# Fitting a minibinder to ArsD

The surface this binder covers on ArsD, the arsenical resistance operon repressor from Lactobacillales, is a helical patch bordered by loops. It mixes hydrophobic side chains with polar and charged ones.

Target sequence: MKLELFEPAMCCETGICGPSFDRELIVIANIMQQLKDHPDIEVGRYNLAQNTQAFVENQTAIQLIHKEGKKVLPITIVDGQVVKTGAYPSPEEFTSYTKVDFSQIDHEHLMSE

Starting minibinder, 81 residues: NLAEEFLNMSRGEKEEVMELLLIYFAIVEYLVRNGDEEDKREFRRVLSDKDFRELIREVLKEAPENFKRFYREAKRLALAN

In silico complex, binder last:
Amino acid sequence: MKLELFEPAMCCETGICGPSFDRELIVIANIMQQLKDHPDIEVGRYNLAQNTQAFVENQTAIQLIHKEGKKVLPITIVDGQVVKTGAYPSPEEFTSYTKVDFSQIDHEHLMSE
Amino acid sequence: NLAEEFLNMSRGEKEEVMELLLIYFAIVEYLVRNGDEEDKREFRRVLSDKDFRELIREVLKEAPENFKRFYREAKRLALAN
Repeated sequence: MKLELFEPAMCCETGICGPSFDRELIVIANIMQQLKDHPDIEVGRYNLAQNTQAFVENQTAIQLIHKEGKKVLPITIVDGQVVKTGAYPSPEEFTSYTKVDFSQIDHEHLMSE
Repeated sequence: NLAEEFLNMSRGEKEEVMELLLIYFAIVEYLVRNGDEEDKREFRRVLSDKDFRELIREVLKEAPENFKRFYREAKRLALAN
């Protein structure tokens, strides 16, 4: 299966992110790194400013941004289907998409290790 | 005057403008590659607009290289015969 995450250039509208949002991004990064260890799962994480070509090449993502504007970011696409917009998926949502169990993951555990 | 407005923006506001422009150039590239002649013609009009030319000149002085590459590619595709 394939999971693609298209995210905005800045973590929030003003470019200022609080500690809670930074912790969410740590959890997301850890989940996506763990998914790379699964040979049947292909993952891509695309930042608008760093990976702009990926946005141009994904018709589903670029058409949605054209229609809805940048507020639709982040976009999560699973096997070519949009499953979430406007926010990053939770660990529970990643579990649902991938069938890999992330229900016990949290940022405090990751930070303490 | 858009260029003057841009020059008077905070750093965060300037980054927002650059992100919106980058989205716009990505959309133009997608549309032109898919043979949308109306949007190709519209972007040609935008490129010829004096206010846009003045704005983009100032934006390019501060923009990162990735932004410049996408601007040049969108422009190349739109101006190609």

Each round makes one or more substitutions in the baseline, the best binder so far, and compares the variant with it. All structures and binding effects here come from computation, not measurement.

## Binder helices 2 and 5 against the helical patch

Q: Round 1 makes F70→Y in binder helix 5, where the phenylalanine rests against target T52 and Q53. Is the variant at least as good as the baseline?

A: No, it is predicted to fall far short. It cannot be placed reliably on the target, so no new contacts explain the loss. Possibly the site has no room for a longer side chain. F70 stays.

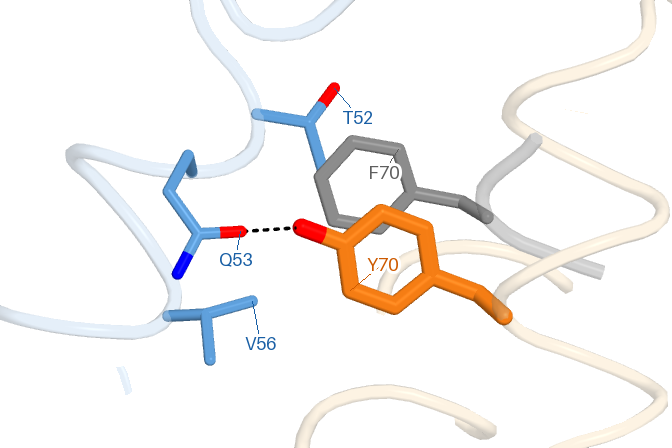
F70→Y beside target T52, Q53 and V56, with the old side chain gray, the new one orange and target residues blue. Dashes in these pictures mark polar contacts in a single prediction; the discussion ignores those that don't recur across predictions.

Q: In helix 2, binder L31 lies against target H66. In short, what is the expected effect of round 2's L31→Y?

A: It is expected to enhance binding greatly. Tyrosine keeps the packing and adds a hydrogen bond to H66, the likely source of the gain. Binder F70 also picks up target V56. This variant becomes the baseline.

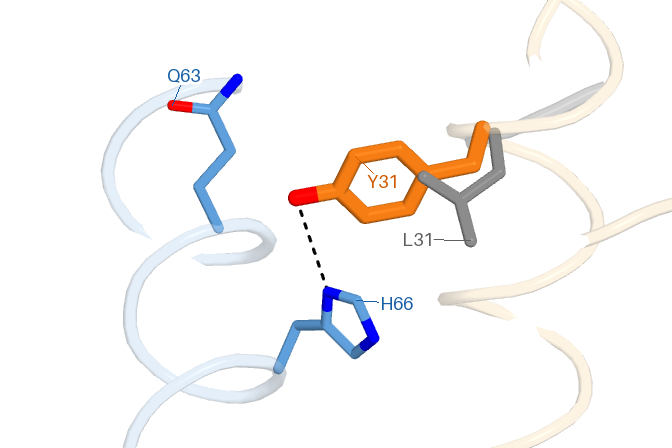
L31→Y with target Q63 and H66.

Q: Round 3 combines E16→Q + L22→K + I27→E + D39→N. Binder E16 forms a salt bridge with target K70, L22 contacts target L48 and T52, I27 contacts target I62 and H66, and D39, in helix 3, grazes that histidine. Would one anticipate weaker binding?

A: Yes, far weaker binding is predicted, with no dependable bound structure. Putting charges at hydrophobic positions 22 and 27 is a plausible cause, though no substitution is isolated. The baseline stands.

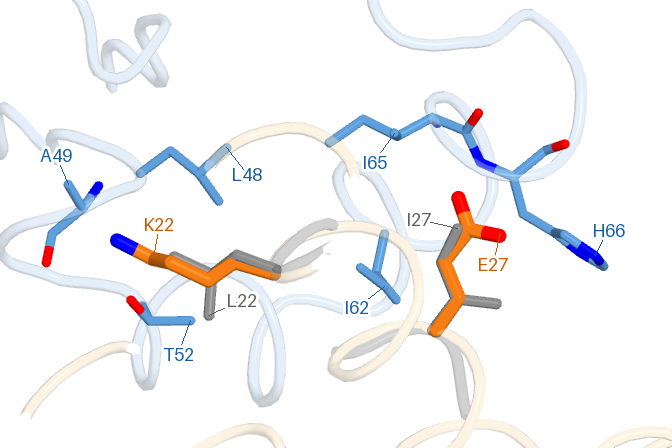
I27→E and L22→K laid onto the earlier design's pose, with target L48, A49, T52, I62, I65 and H66.

Q: Binder Y31 both packs against target H66 and hydrogen-bonds to it. Is binding gained or reduced with Y31→F in round 4?

A: Sharply reduced, in the prediction. Phenylalanine contacts target Q63 and H66 but lacks the hydroxyl needed for the hydrogen bond. This suggests that an aromatic ring alone is not enough, and Y31 stays.

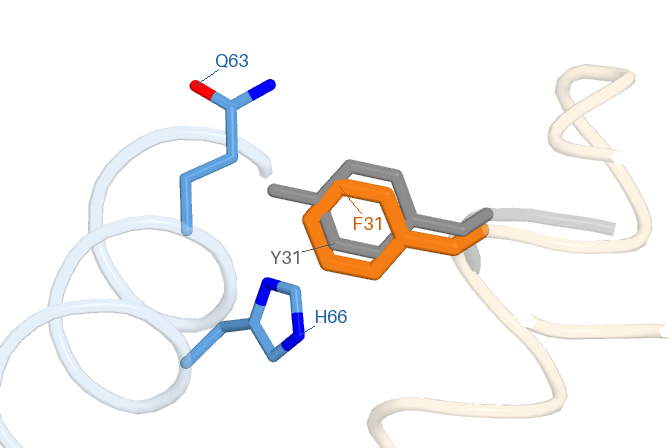
Y31→F with target Q63 and H66.

Q: Judge round 5's E29→V, in helix 2, where the glutamate leans on target V56. Does binding drop?

A: No, predicted binding climbs, and V29 joins the baseline. The valine only brushes V56, so closer packing does not explain the gain. Removing a charge from beside a hydrophobic side chain may be what helps.

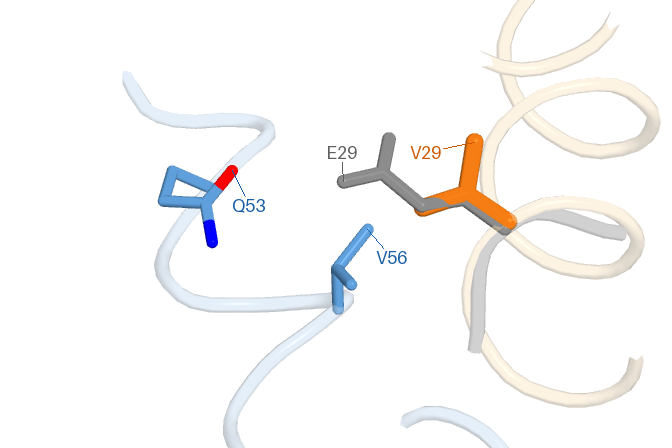
E29→V with target Q53 and V56.

## Around target M10 and K70

Q: Round 6 makes E15→A in helix 2, shortening a side chain that touches target M10. Does the variant at least equal the baseline?

A: Yes, it roughly matches it in predicted binding. Alanine still reaches M10, so the acidic group seems dispensable. Without an improvement, the baseline keeps E15.

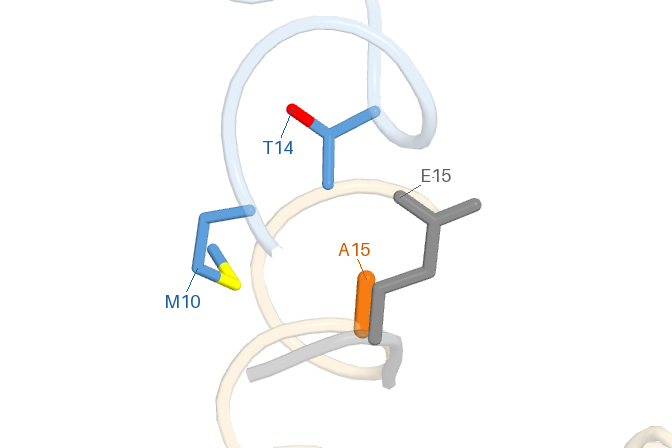
E15→A with target M10 and T14.

Q: Binder L20, also in helix 2, sits against target K70. What effect should we expect from L20→D in round 7?

A: Essentially no effect on binding is expected. Aspartate keeps the contact and adds a salt bridge to K70, while binder E19 stops packing against that lysine. The changes may offset each other, and salt bridges exposed to water often contribute little. The baseline is unchanged.

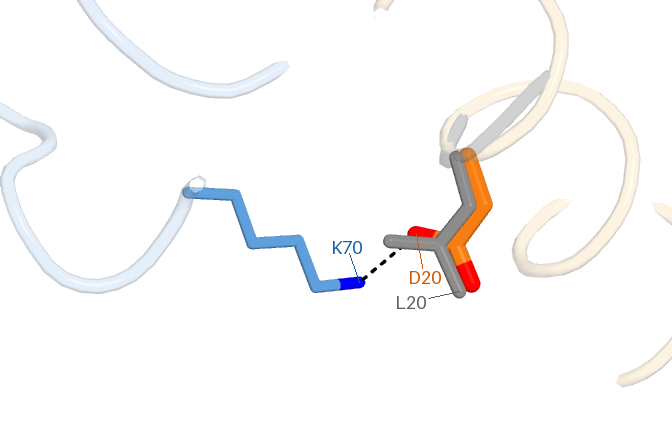
L20→D with target K70.

## Across the binding face

Q: Round 8 makes E15→A + L20→D + D39→M + F70→T. Binder E15 touches target M10, L20 touches target K70, D39 has no lasting contact, and F70 covers target T52, Q53 and V56. Would one anticipate poorer binding than the baseline's?

A: No, better binding is predicted, and all four substitutions are carried forward. Binder A15 loses hold of M10, D20 forms a salt bridge with K70, M39 skims target H66, and T70 keeps only T52. Binder V29 now settles against V56, while E19 loses its packing on K70.

Since E15→A and L20→D are each neutral alone, the gain may come from D39→M, F70→T or the combination. No single substitution can be credited.

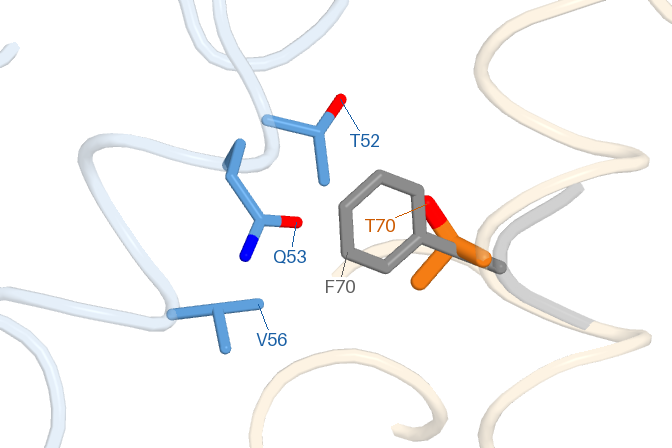
F70→T with target T52, Q53 and V56.

Q: Round 9 alters helix 2 with R11→N + A26→L + V29→F + Y31→Q. Binder R11 has no stable contact, and A26 lightly touches target T52, V56 and I62. Binder V29 rests on target V56, while Y31 packs and hydrogen-bonds with target H66. Is binding gained or reduced?

A: Predicted binding is greatly reduced, so the baseline stays. Binder N11 remains unengaged, L26 presses on T52 and I62, F29 keeps V56, and Q31 retains the H66 hydrogen bond without the packing. Elsewhere, binder R33 gains a hydrogen bond to the V56 backbone and binder N66 packs against target A49, but binder L22 loses T52 and I27 loses I62.

The larger residue at 26 may displace its neighbours, and losing the ring at 31 may add to the cost. These effects cannot be separated here.

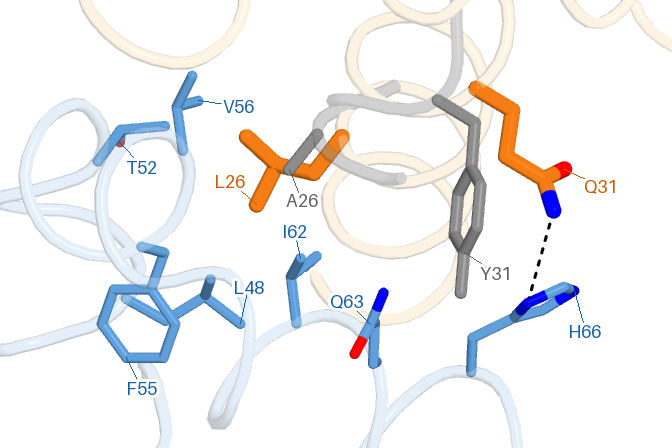
A26→L and Y31→Q with target L48, T52, F55, V56, I62, Q63 and H66.

## The target's loops and the interface rim

Q: In helix 2, binder E19 hydrogen-bonds to the backbone of target A9, packs against A9 and L48, and forms a salt bridge with target K70. Judge round 10's E19→R: does binding drop?

A: Yes, modelled binding drops. Arginine keeps only the packing against A9, and binder T70 loses target T52. A positive side chain probably suits this spot poorly because it cannot pair with the lysine. E19 stays.

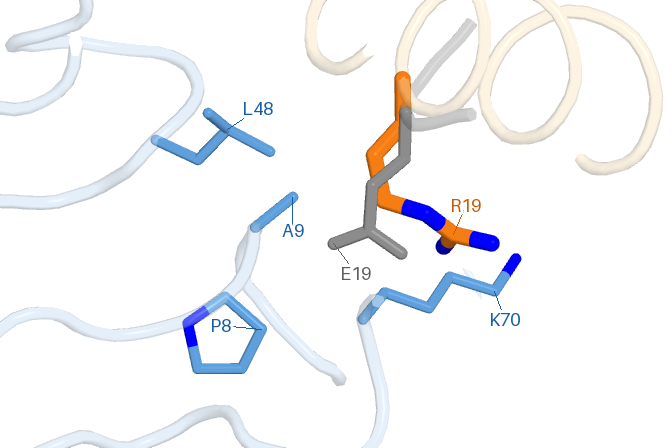
E19→R with target P8, A9, L48 and K70.

Q: Round 11 makes E37→K at a helix 3 position with no persistent target contact. Does the variant clear the bar set by the baseline?

A: It is predicted to come out about level. Binder K37 also stays clear of the target, which probably explains why the charge reversal is tolerated. Binder R11 picks up target E13 without evident benefit. The substitution is not kept.

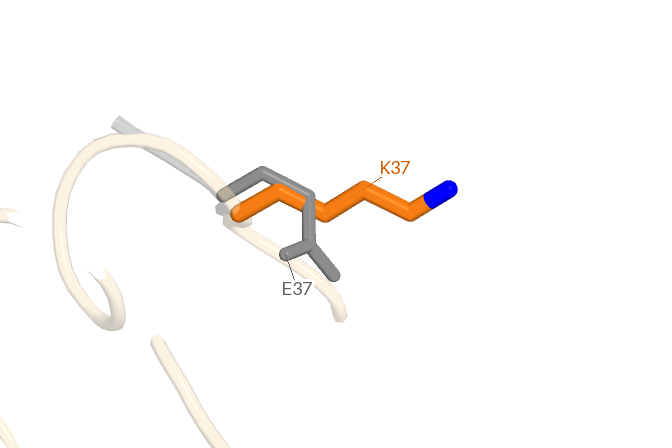
E37→K, with no target residue close enough to be drawn.

Q: Binder I23, in helix 2, contacts target L48 and K70. Briefly, what should I23→V do in round 12?

A: It is expected to leave binding about the same. The shorter valine holds L48 but loses K70, while binder E19 regains its packing on that lysine, perhaps compensating. The baseline retains I23.

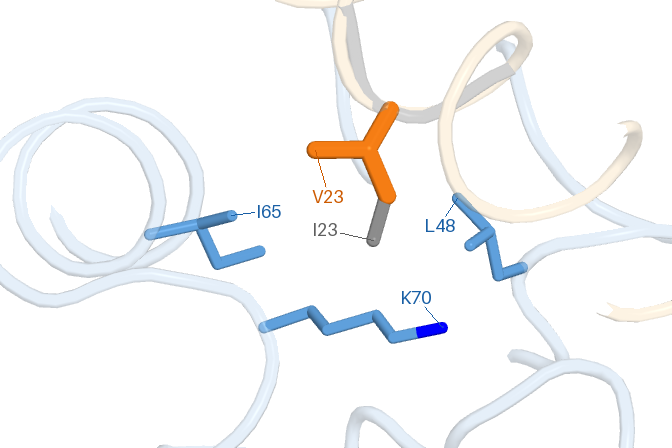
I23→V with target L48, I65 and K70.

Q: Round 13 makes R11→K, replacing an arginine that has no firm contact in the baseline. Would one anticipate weaker binding?

A: No, comparable binding is predicted. Lysine preserves the charge and likewise finds no lasting partner, so the interface probably changes little. R11 stays.

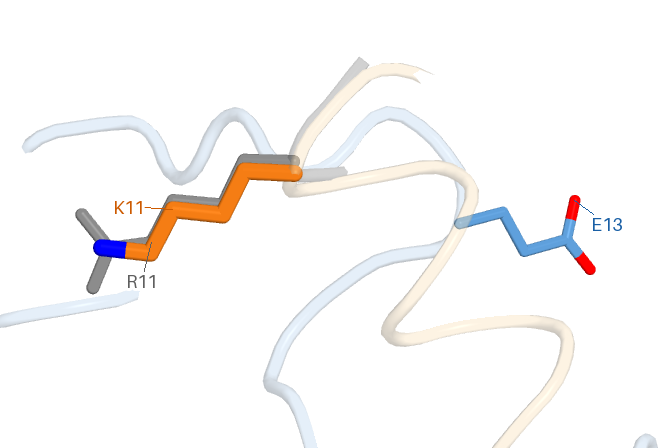
R11→K with target E13.

Q: Round 14 combines E19→H + I27→R + Y31→F + M39→G. Binder E19 engages target A9, L48 and K70, and I27 lies against target I62 and H66. Binder Y31 packs and hydrogen-bonds with that histidine, which M39 just grazes. Is binding gained or reduced?

A: Heavily reduced, according to the prediction, and the baseline holds. The bound arrangement is too uncertain to show new contacts. Y31→F is costly alone in round 4 and may contribute here, as may losing the acid at 19 and adding a charge at 27.

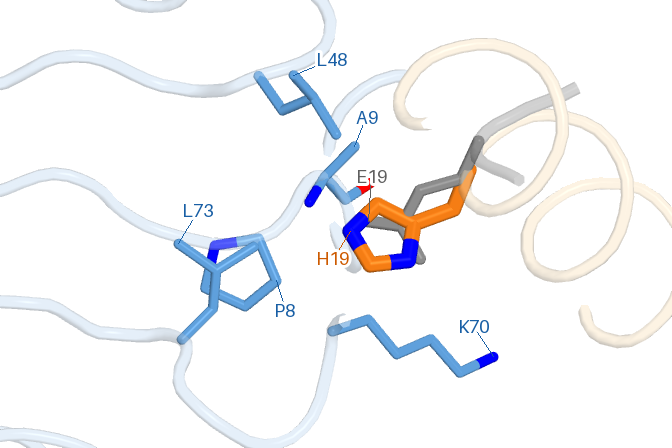
E19→H with target P8, A9, L48, K70 and L73.

Q: Judge L22→F in round 15, where the helix 2 leucine nestles against target L48 and T52. Does binding drop?

A: Yes, computed binding drops steeply. Phenylalanine keeps both partners and adds target A49, so the contacts alone do not explain the loss. The broad, rigid ring may fit less comfortably than leucine, which is retained.

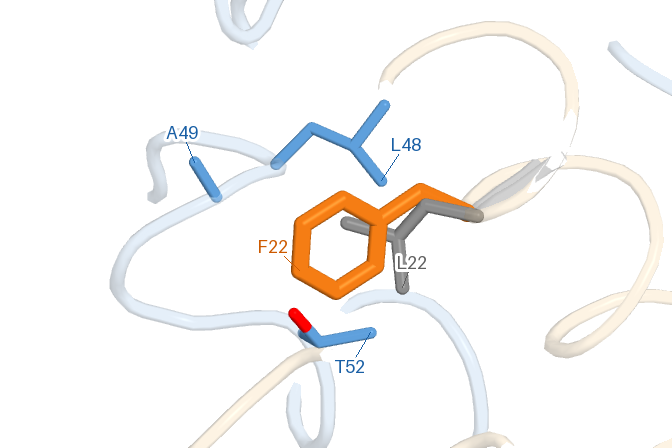
L22→F with target L48, A49 and T52.

Q: Round 16 makes E16→Y in helix 2, where the glutamate forms a salt bridge with target K70. Is this variant at least as good as the baseline?

A: Yes, it is predicted to be about equal. Tyrosine gives up the salt bridge and lies against target M10, possibly an even trade, since binder E19 and D20 still pair with K70. E16 stays.

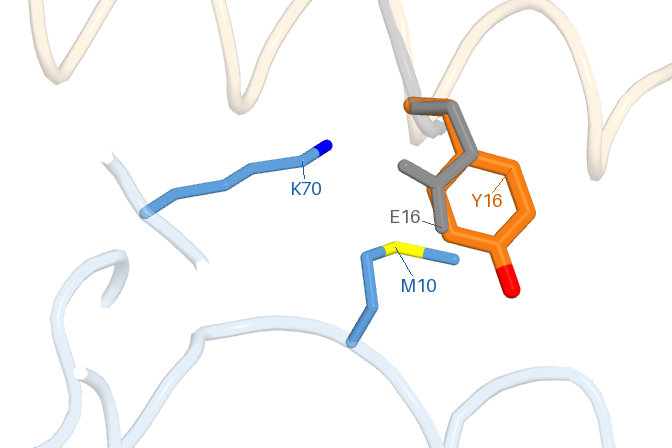
E16→Y with target M10 and K70.

## The whole interface

The best design is the round 8 variant, which is predicted to bind far better than the start. It carries E15→A + L20→D + E29→V + L31→Y + D39→M + F70→T.

Final sequence: NLAEEFLNMSRGEKAEVMEDLLIYFAIVVYYVRNGDEEMKREFRRVLSDKDFRELIREVLKEAPENFKRTYREAKRLALAN

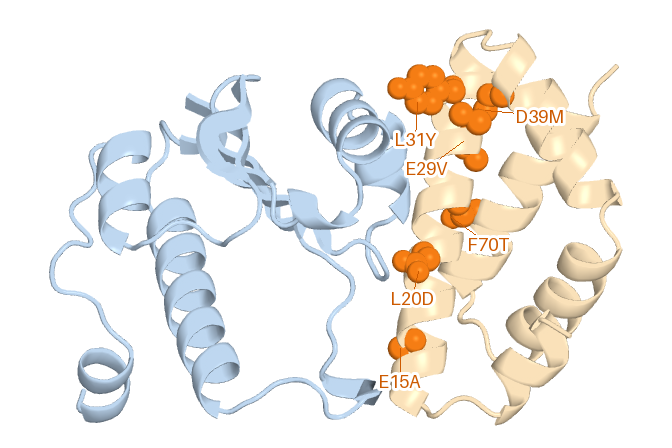
The final complex, with the target pale blue, the binder pale orange and side chains that differ from the start shown as orange spheres.

The predictions favor an interface carried mainly by binder helix 2. The clearest preference is tyrosine at 31, which offers target H66 both a ring and a hydrogen bond. Position 19 favors glutamate over arginine, linking the target's A9 backbone and K70.

Between these anchors, the favored side chains are aliphatic: leucine at 22 against target L48 and T52, isoleucine or valine at 23 against L48, and valine at 29 beside target V56. Binder I27 covers target I62 and H66, though it is never varied alone. Binder Y30 hydrogen-bonds to target Q63, and binder N66 to the backbone of target A49 and Q50, but neither is tested. Threonine at binder position 70 meets target T52 as part of a favorable combination, while positions 11, 15, 16, 20 and 37 tolerate the single substitutions tried.

The predictions argue against phenylalanine at binder position 22 or 31, tyrosine at 70 and a charge reversal at 19. Less directly, they also disfavor charged side chains at 22 and 27.